The site on this target, a putative transcriptional regulator from Desulfosporosinus, poses a problem of mixed chemistry. Hydrophobic side chains from its helices lie among arginines and acidic residues, beside loops with backbone groups available for hydrogen bonding. A binder must cover the nonpolar surface while accommodating these polar neighbours. The binder here is a nanobody, numbered sequentially rather than by an antibody convention. All structures and binding effects described are computed, and none is measured.

Target sequence: MLCHNKTLGQQIAQTRKKRQLSQAQLAAITGMNPKFLSNIEAGHKARIRIYTLARLAAGLGVSIDELAGQL

Starting nanobody: QVQLVETGGGLVQAGGSLRLSCAASGRTFRDYAMAWFRQAPGTEREFVALILGDGITNYADSVKGRFVISRDNDKNMAYLQMNSLKSEDTAIYYCGAVDPNSEVSIFKRSTFRYWGQGTQVTVSS

Computed backbone of the complex, before any changes:
Amino acid sequence: MLCHNKTLGQQIAQTRKKRQLSQAQLAAITGMNPKFLSNIEAGHKARIRIYTLARLAAGLGVSIDELAGQL
Amino acid sequence: QVQLVETGGGLVQAGGSLRLSCAASGRTFRDYAMAWFRQAPGTEREFVALILGDGITNYADSVKGRFVISRDNDKNMAYLQMNSLKSEDTAIYYCGAVDPNSEVSIFKRSTFRYWGQGTQVTVSS
């Protein structure tokens, strides 16, 4: 029961796709390495820094709690 | 160690404005992310706004467009300008500080360990 969750990476990717942005475009908007963003979305980063999350939320135009879930 | 003191709360009529201030102690203030949370009676503490050291901001949907978070790194101050206040904004407002290198879970209630005493904002109809 407790194993059910959408990963942070999946939420970021889904939100990015809704905005019709490529990974390269979002990485450029947020000033981060495209490979780093790819790794985040693929779930290879179980946690990311608050700084990174805040920049992603700003680049995607959403509230940080929309990406992180319950805050 | 960071100590935080909130001021500026009070009673205000709906549609009015208030400005909250958060005084932080510590030489590394400019490195910290500053945030405001609020808690109304019978509810859980909820996120309001966040500002990074470089000025990047984020807001809860419920306050976006009405509240403005800002900071003055030279004075070790963070501010929350609250406009177009509604009765639903009535709550105790807490200022928090966190190292932005902390991981995603920092927005969970248990992650923010340093809070001010809170300042009451009451919006009358």

In the starting model, the nanobody's CDR3 hydrogen-bonds to the backbone of target I48, I50 and Y51. Its CDR2 meets target Y51, A54, R55 and the stretch from V62 to I64, and framework F47 also rests against target I64. Each design is built on, and compared with, the best so far, called the parent. Mutations always refer to the nanobody.

The first design, E103→V, replaces a CDR3 glutamate that lies against target R47 and forms a salt bridge with it. Binding is predicted to be about the same, and the parent stays. Valine keeps the contact with R47 without the charge pairing, while nanobody P100 loses some contacts and D54 gains one. The salt bridge appears dispensable, perhaps because water competes for it.

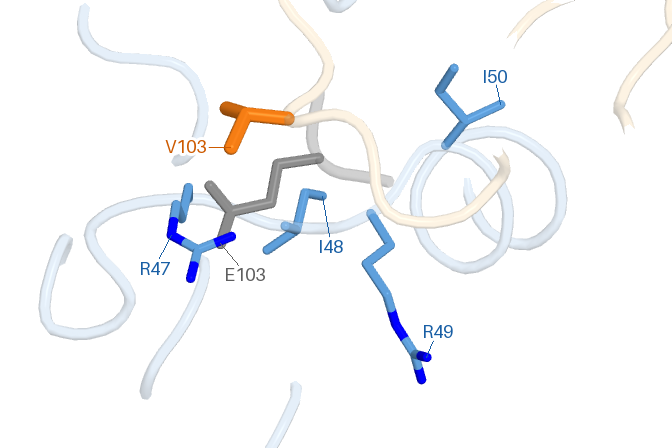
E103→V near target R47, I48, R49 and I50, with the old side chain gray, the new one orange and target residues blue. In every panel, a dashed line is a polar contact in that particular model; the text counts only contacts that most of the models share.

E103→Y exchanges the same salt-bridging glutamate for an aromatic residue. It makes little predicted difference and is not kept. Tyrosine spreads across target R47, I48 and R49, but this broader contact seems to be worth no more than the one it replaces.

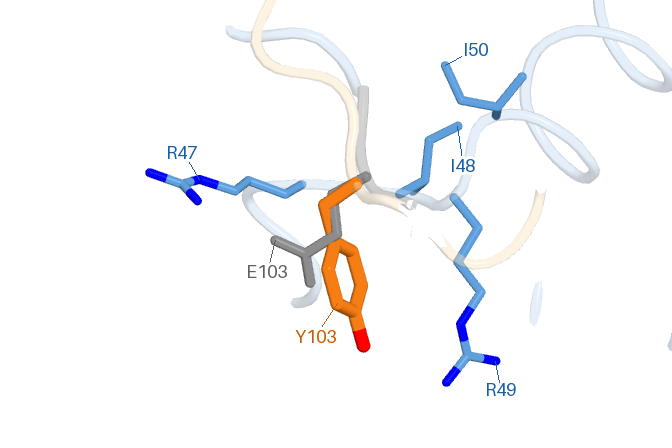
E103→Y beside target R47, I48, R49 and I50.

In CDR2, L52→W enlarges a leucine that sits against target Y51 and A54. The mutation is predicted to weaken binding, so leucine remains. The complex cannot be modelled with confidence, leaving the new contacts unknown. An indole may simply be too large to fit against this helix.

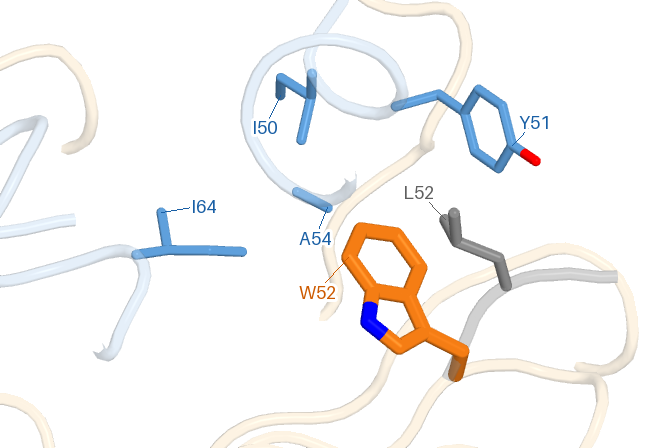
L52→W with target I50, Y51, A54 and I64.

L50→W alters a nearby CDR2 leucine that only grazes target A54. Weaker binding is predicted, and the design is set aside. Again no reliable binding geometry emerges. Crowding is a plausible cause, since a light contact need not mean that there is room to spare.

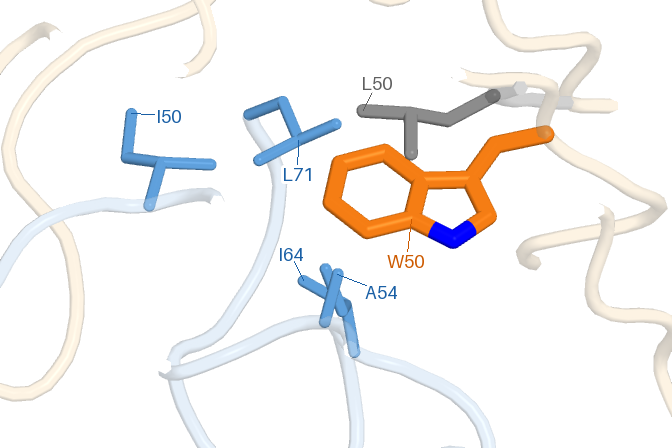
L50→W with target I50, A54, I64 and L71.

V104→I adds a methylene group to a CDR3 residue whose backbone hydrogen-bonds to that of target I48. Predicted binding holds level, and the parent is unchanged. Isoleucine preserves the bond and adds side-chain contact with target I48 and L53. The main chain may be what matters most here.

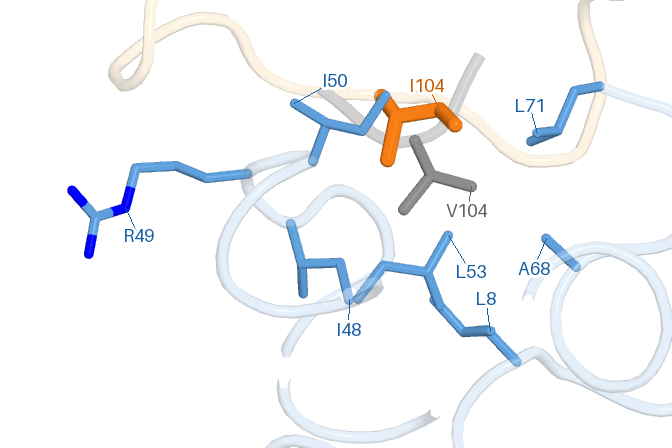
V104→I among target L8, I48, R49, I50, L53, A68 and L71.

F107→Y puts a hydroxyl on a CDR3 phenylalanine that makes only glancing contact with target L71. No appreciable change in binding is predicted, and the mutation is dropped. Tyrosine brushes target T7 instead, and nanobody D54 loses its salt bridge to target R55. Neither ring seems to contribute much in this parent.

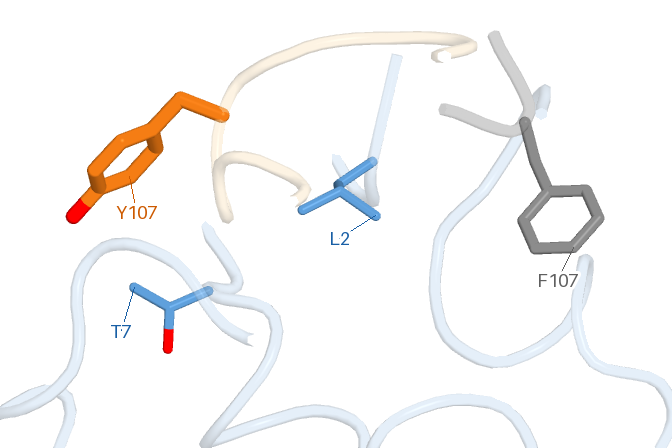
F107→Y near target L2 and T7, with the old binder superimposed on the new pose.

S102→R lengthens a CDR3 residue that engages target I50 through a backbone hydrogen bond. This is predicted to strengthen binding greatly, and the design becomes the parent. Arginine keeps the same bond, while nanobody F107 gains a backbone hydrogen bond to target A68. The local contacts do not explain so large a gain, though a larger side chain may change how the whole loop settles.

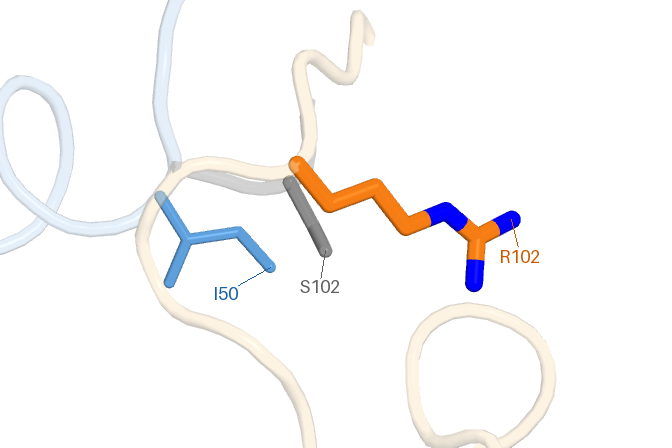
S102→R beside target I50.

P100→E replaces a CDR3 proline whose backbone bonds to those of target I50 and Y51. The mutation is predicted to strengthen binding and is carried forward. Glutamate retains the backbone bonding and lays its side chain against Y51, and nanobody F107 now also reaches target D65. No new salt bridge appears, so the benefit may come from the added packing or from releasing proline's constraint on the loop.

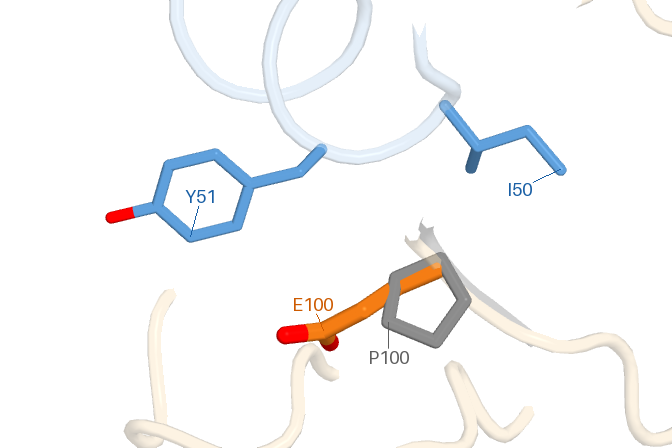
P100→E beside target I50 and Y51.

F107→Y returns in this new parent, where the phenylalanine contacts target I64, D65 and A68 and bonds to the A68 backbone. This time it is predicted to weaken binding severely, and it is rejected. Tyrosine gives up all these contacts and lies against target T7, while framework F37 and F47 take over target L71 from nanobody I106. The spot that phenylalanine now occupies probably cannot accommodate a hydroxyl. The same mutation can thus have very different costs in different parents.

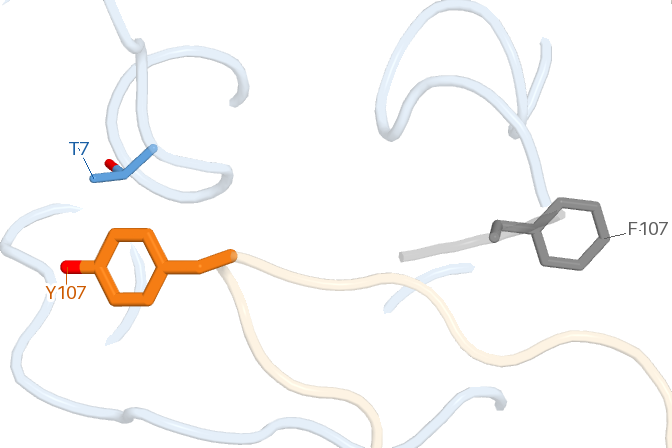
F107→Y near target T7, with the old binder superimposed on the new pose.

F107→L puts an aliphatic side chain in place of that ring at target I64, D65 and A68. The prediction is weaker binding, so phenylalanine stays. Leucine finds hydrophobic partners in target I50, L53, I64 and L71 but loses D65 and A68, including the backbone bond. Nanobody I106 and T111 also lose contacts. Hydrophobicity alone seems insufficient without the right shape.

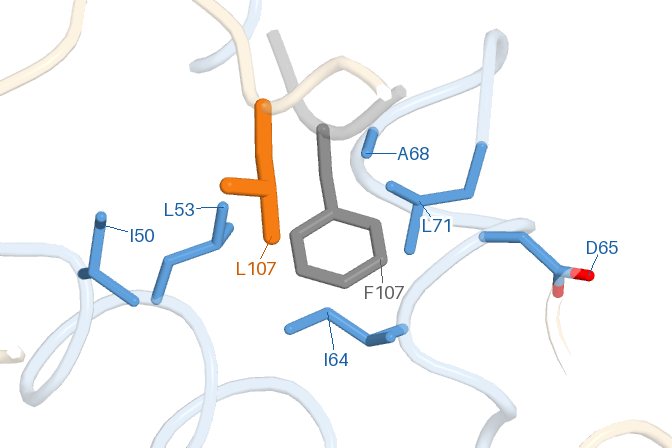
F107→L among target I50, L53, I64, D65, A68 and L71.

N101→F removes a CDR3 asparagine that touches and hydrogen-bonds to target R49. Binding is expected to stay much as it is, and the parent is retained. The ring contacts target R49 and Y51, while nanobody D54 loses its hydrogen bond to Y51. Added packing may roughly offset the lost polar interactions.

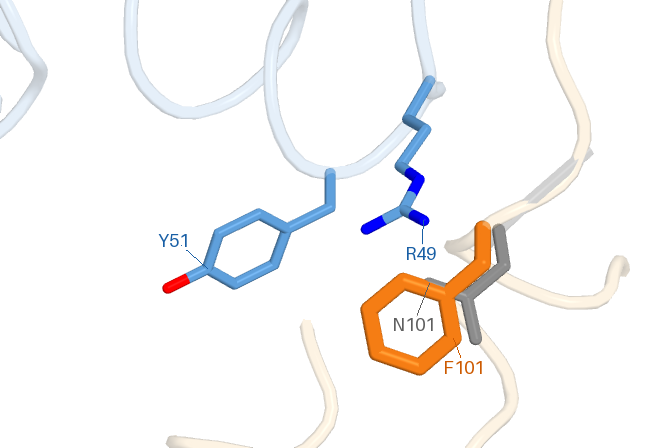
N101→F beside target R49 and Y51.

D54→H changes the CDR2 aspartate that hydrogen-bonds to target Y51. The predicted effect is negligible, and the mutation is not adopted. Histidine rests against Y51 without that bond, suggesting that the interface depends little on it.

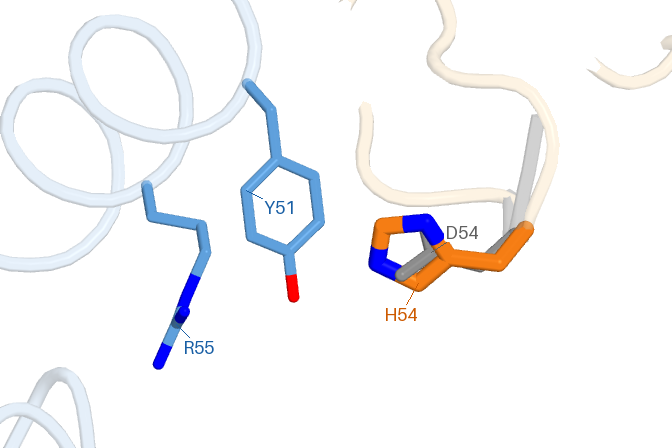
D54→H near target Y51 and R55.

D99→E/R102→Y changes two CDR3 residues together. D99 only skims target I50, while R102 bonds to the I50 backbone and lies near the like charge of target R47. The pair leaves predicted binding essentially unchanged and is not kept. Glutamate remains marginal, and tyrosine preserves the backbone bond, with some contacts exchanged elsewhere. Position 102 may therefore need size more than positive charge, although the two mutations could mask each other.

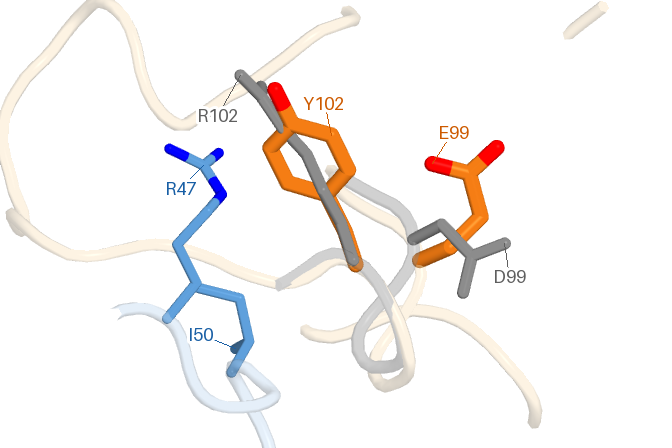
D99→E/R102→Y near target R47 and I50.

F107→D introduces a charge where the ring meets target I64, D65 and A68. It is predicted to weaken binding sharply and is discarded. Aspartate holds no stable contact with the target, and the nanobody shifts, bringing framework residues against target Q70 and L71. A small carboxylate is probably ill suited to a largely nonpolar spot bordered by acidic D65.

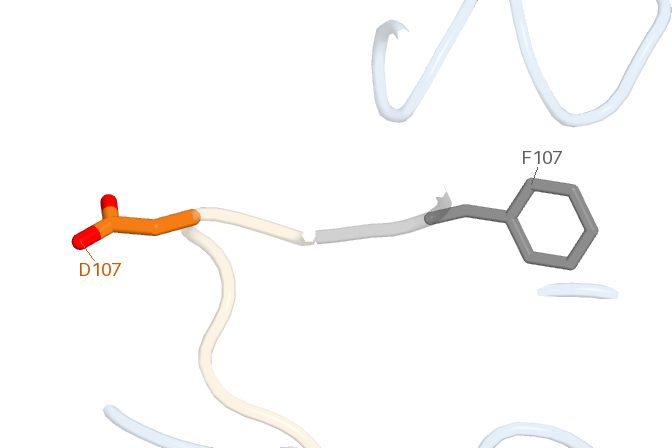
F107→D, with the old binder superimposed on the new pose and no target residue close enough to show.

V98→T/S105→A makes one CDR3 residue more polar and another less so. V98 rests on target I50, and S105 lightly touches target L8, A46, R47 and L71. Predicted binding neither rises nor falls appreciably, so the parent stands. Both replacements keep their predecessors' contacts, as might be expected from side chains of similar size.

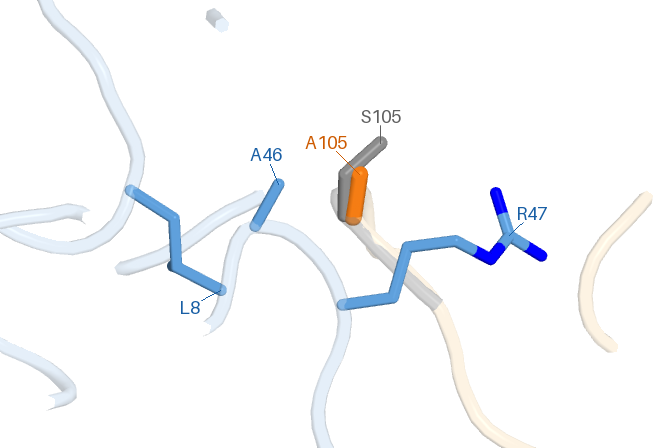
S105→A, from the V98→T/S105→A design, near target L8, A46 and R47.

D54→M substitutes a flexible, nonpolar side chain for the aspartate bonded to target Y51. The design is predicted to bind about as well as the parent and does not replace it. Methionine makes no lasting contact with the target. Together with the histidine variant, this suggests that position 54 contributes little.

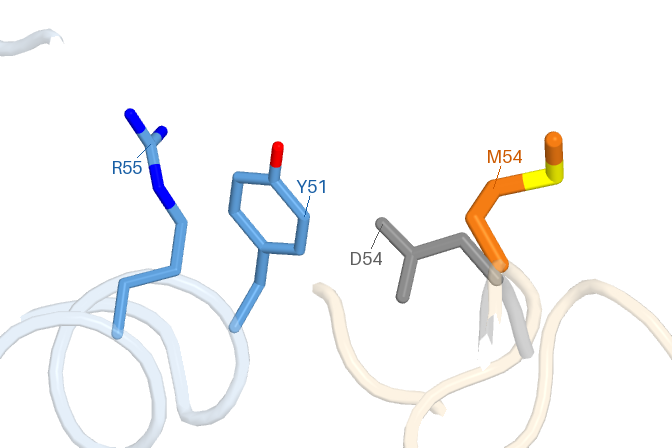
D54→M near target Y51 and R55.

I106→S/K108→S shortens the residues on either side of nanobody F107. The isoleucine contacts target L71, and the lysine scarcely reaches target G69. Together the mutations are predicted to strengthen binding, and this design becomes the parent. S106 still contacts L71, whereas S108 has no consistent partner. Smaller neighbours might let F107 seat more easily, but the contacts do not show why binding should improve, and neither mutation can be credited alone.

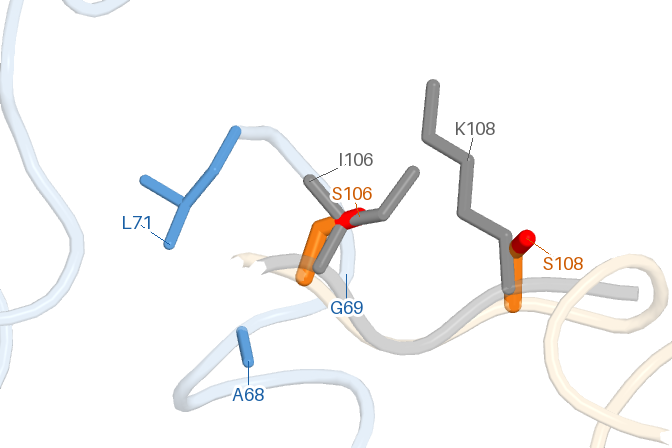
I106→S/K108→S near target A68, G69 and L71.

F107→V places a small, branched side chain where phenylalanine still engages target I64, D65 and A68. A large loss of binding is predicted, and the parent is kept. Valine retains I64 and the A68 contact and backbone bond, and it reaches target L53. However, it loses D65, and nanobody S106 loses target L71. The backbone bond is apparently not enough without the ring's shape and reach.

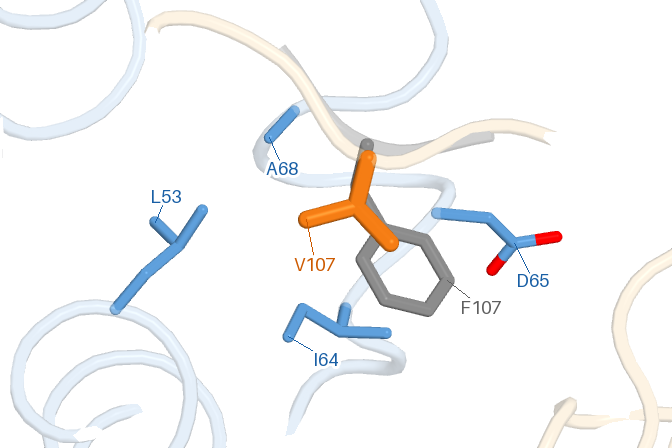
F107→V among target L53, I64, D65 and A68.

The best design overall carries P100→E/S102→R/I106→S/K108→S, all in CDR3. It is predicted to bind far more strongly than the starting nanobody, and its interface is modelled with confidence.

Final nanobody: QVQLVETGGGLVQAGGSLRLSCAASGRTFRDYAMAWFRQAPGTEREFVALILGDGITNYADSVKGRFVISRDNDKNMAYLQMNSLKSEDTAIYYCGAVDENREVSSFSRSTFRYWGQGTQVTVSS

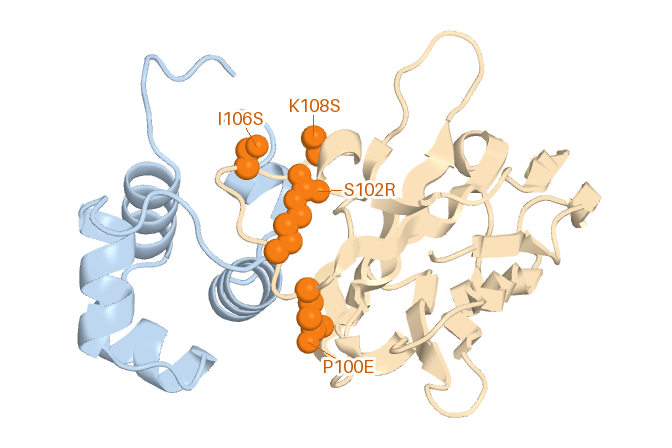
The final complex, with the target pale blue, the nanobody pale orange and the side chains that differ from the start as orange spheres.

For this target, the predictions favor a CDR3 that pairs its backbone with target I48, I50 and Y51 through nanobody positions 100, 102 and 104. Glutamate is preferred to proline at 100, and arginine to serine at 102, where the charge may be unnecessary. Valine and isoleucine serve equally at 104. The most demanding position tested is 107: once seated against target I64, D65 and A68, it needs phenylalanine, with serines at 106 and 108 favored as a pair. In CDR2, the leucines at 50 and 52 suit the surface around target A54. N58 and framework F47 remain against target I64 in the final model, although neither is tested by mutation.

The predictions argue against tryptophan at nanobody 50 or 52, and against a hydroxyl, a negative charge or a smaller aliphatic side chain at a seated position 107. Positions 54, 101 and 103 tolerate the changes tried but gain nothing from them. Backbone pairing and a closely fitted hydrophobic contact appear to matter more here than salt bridges to the target's arginines.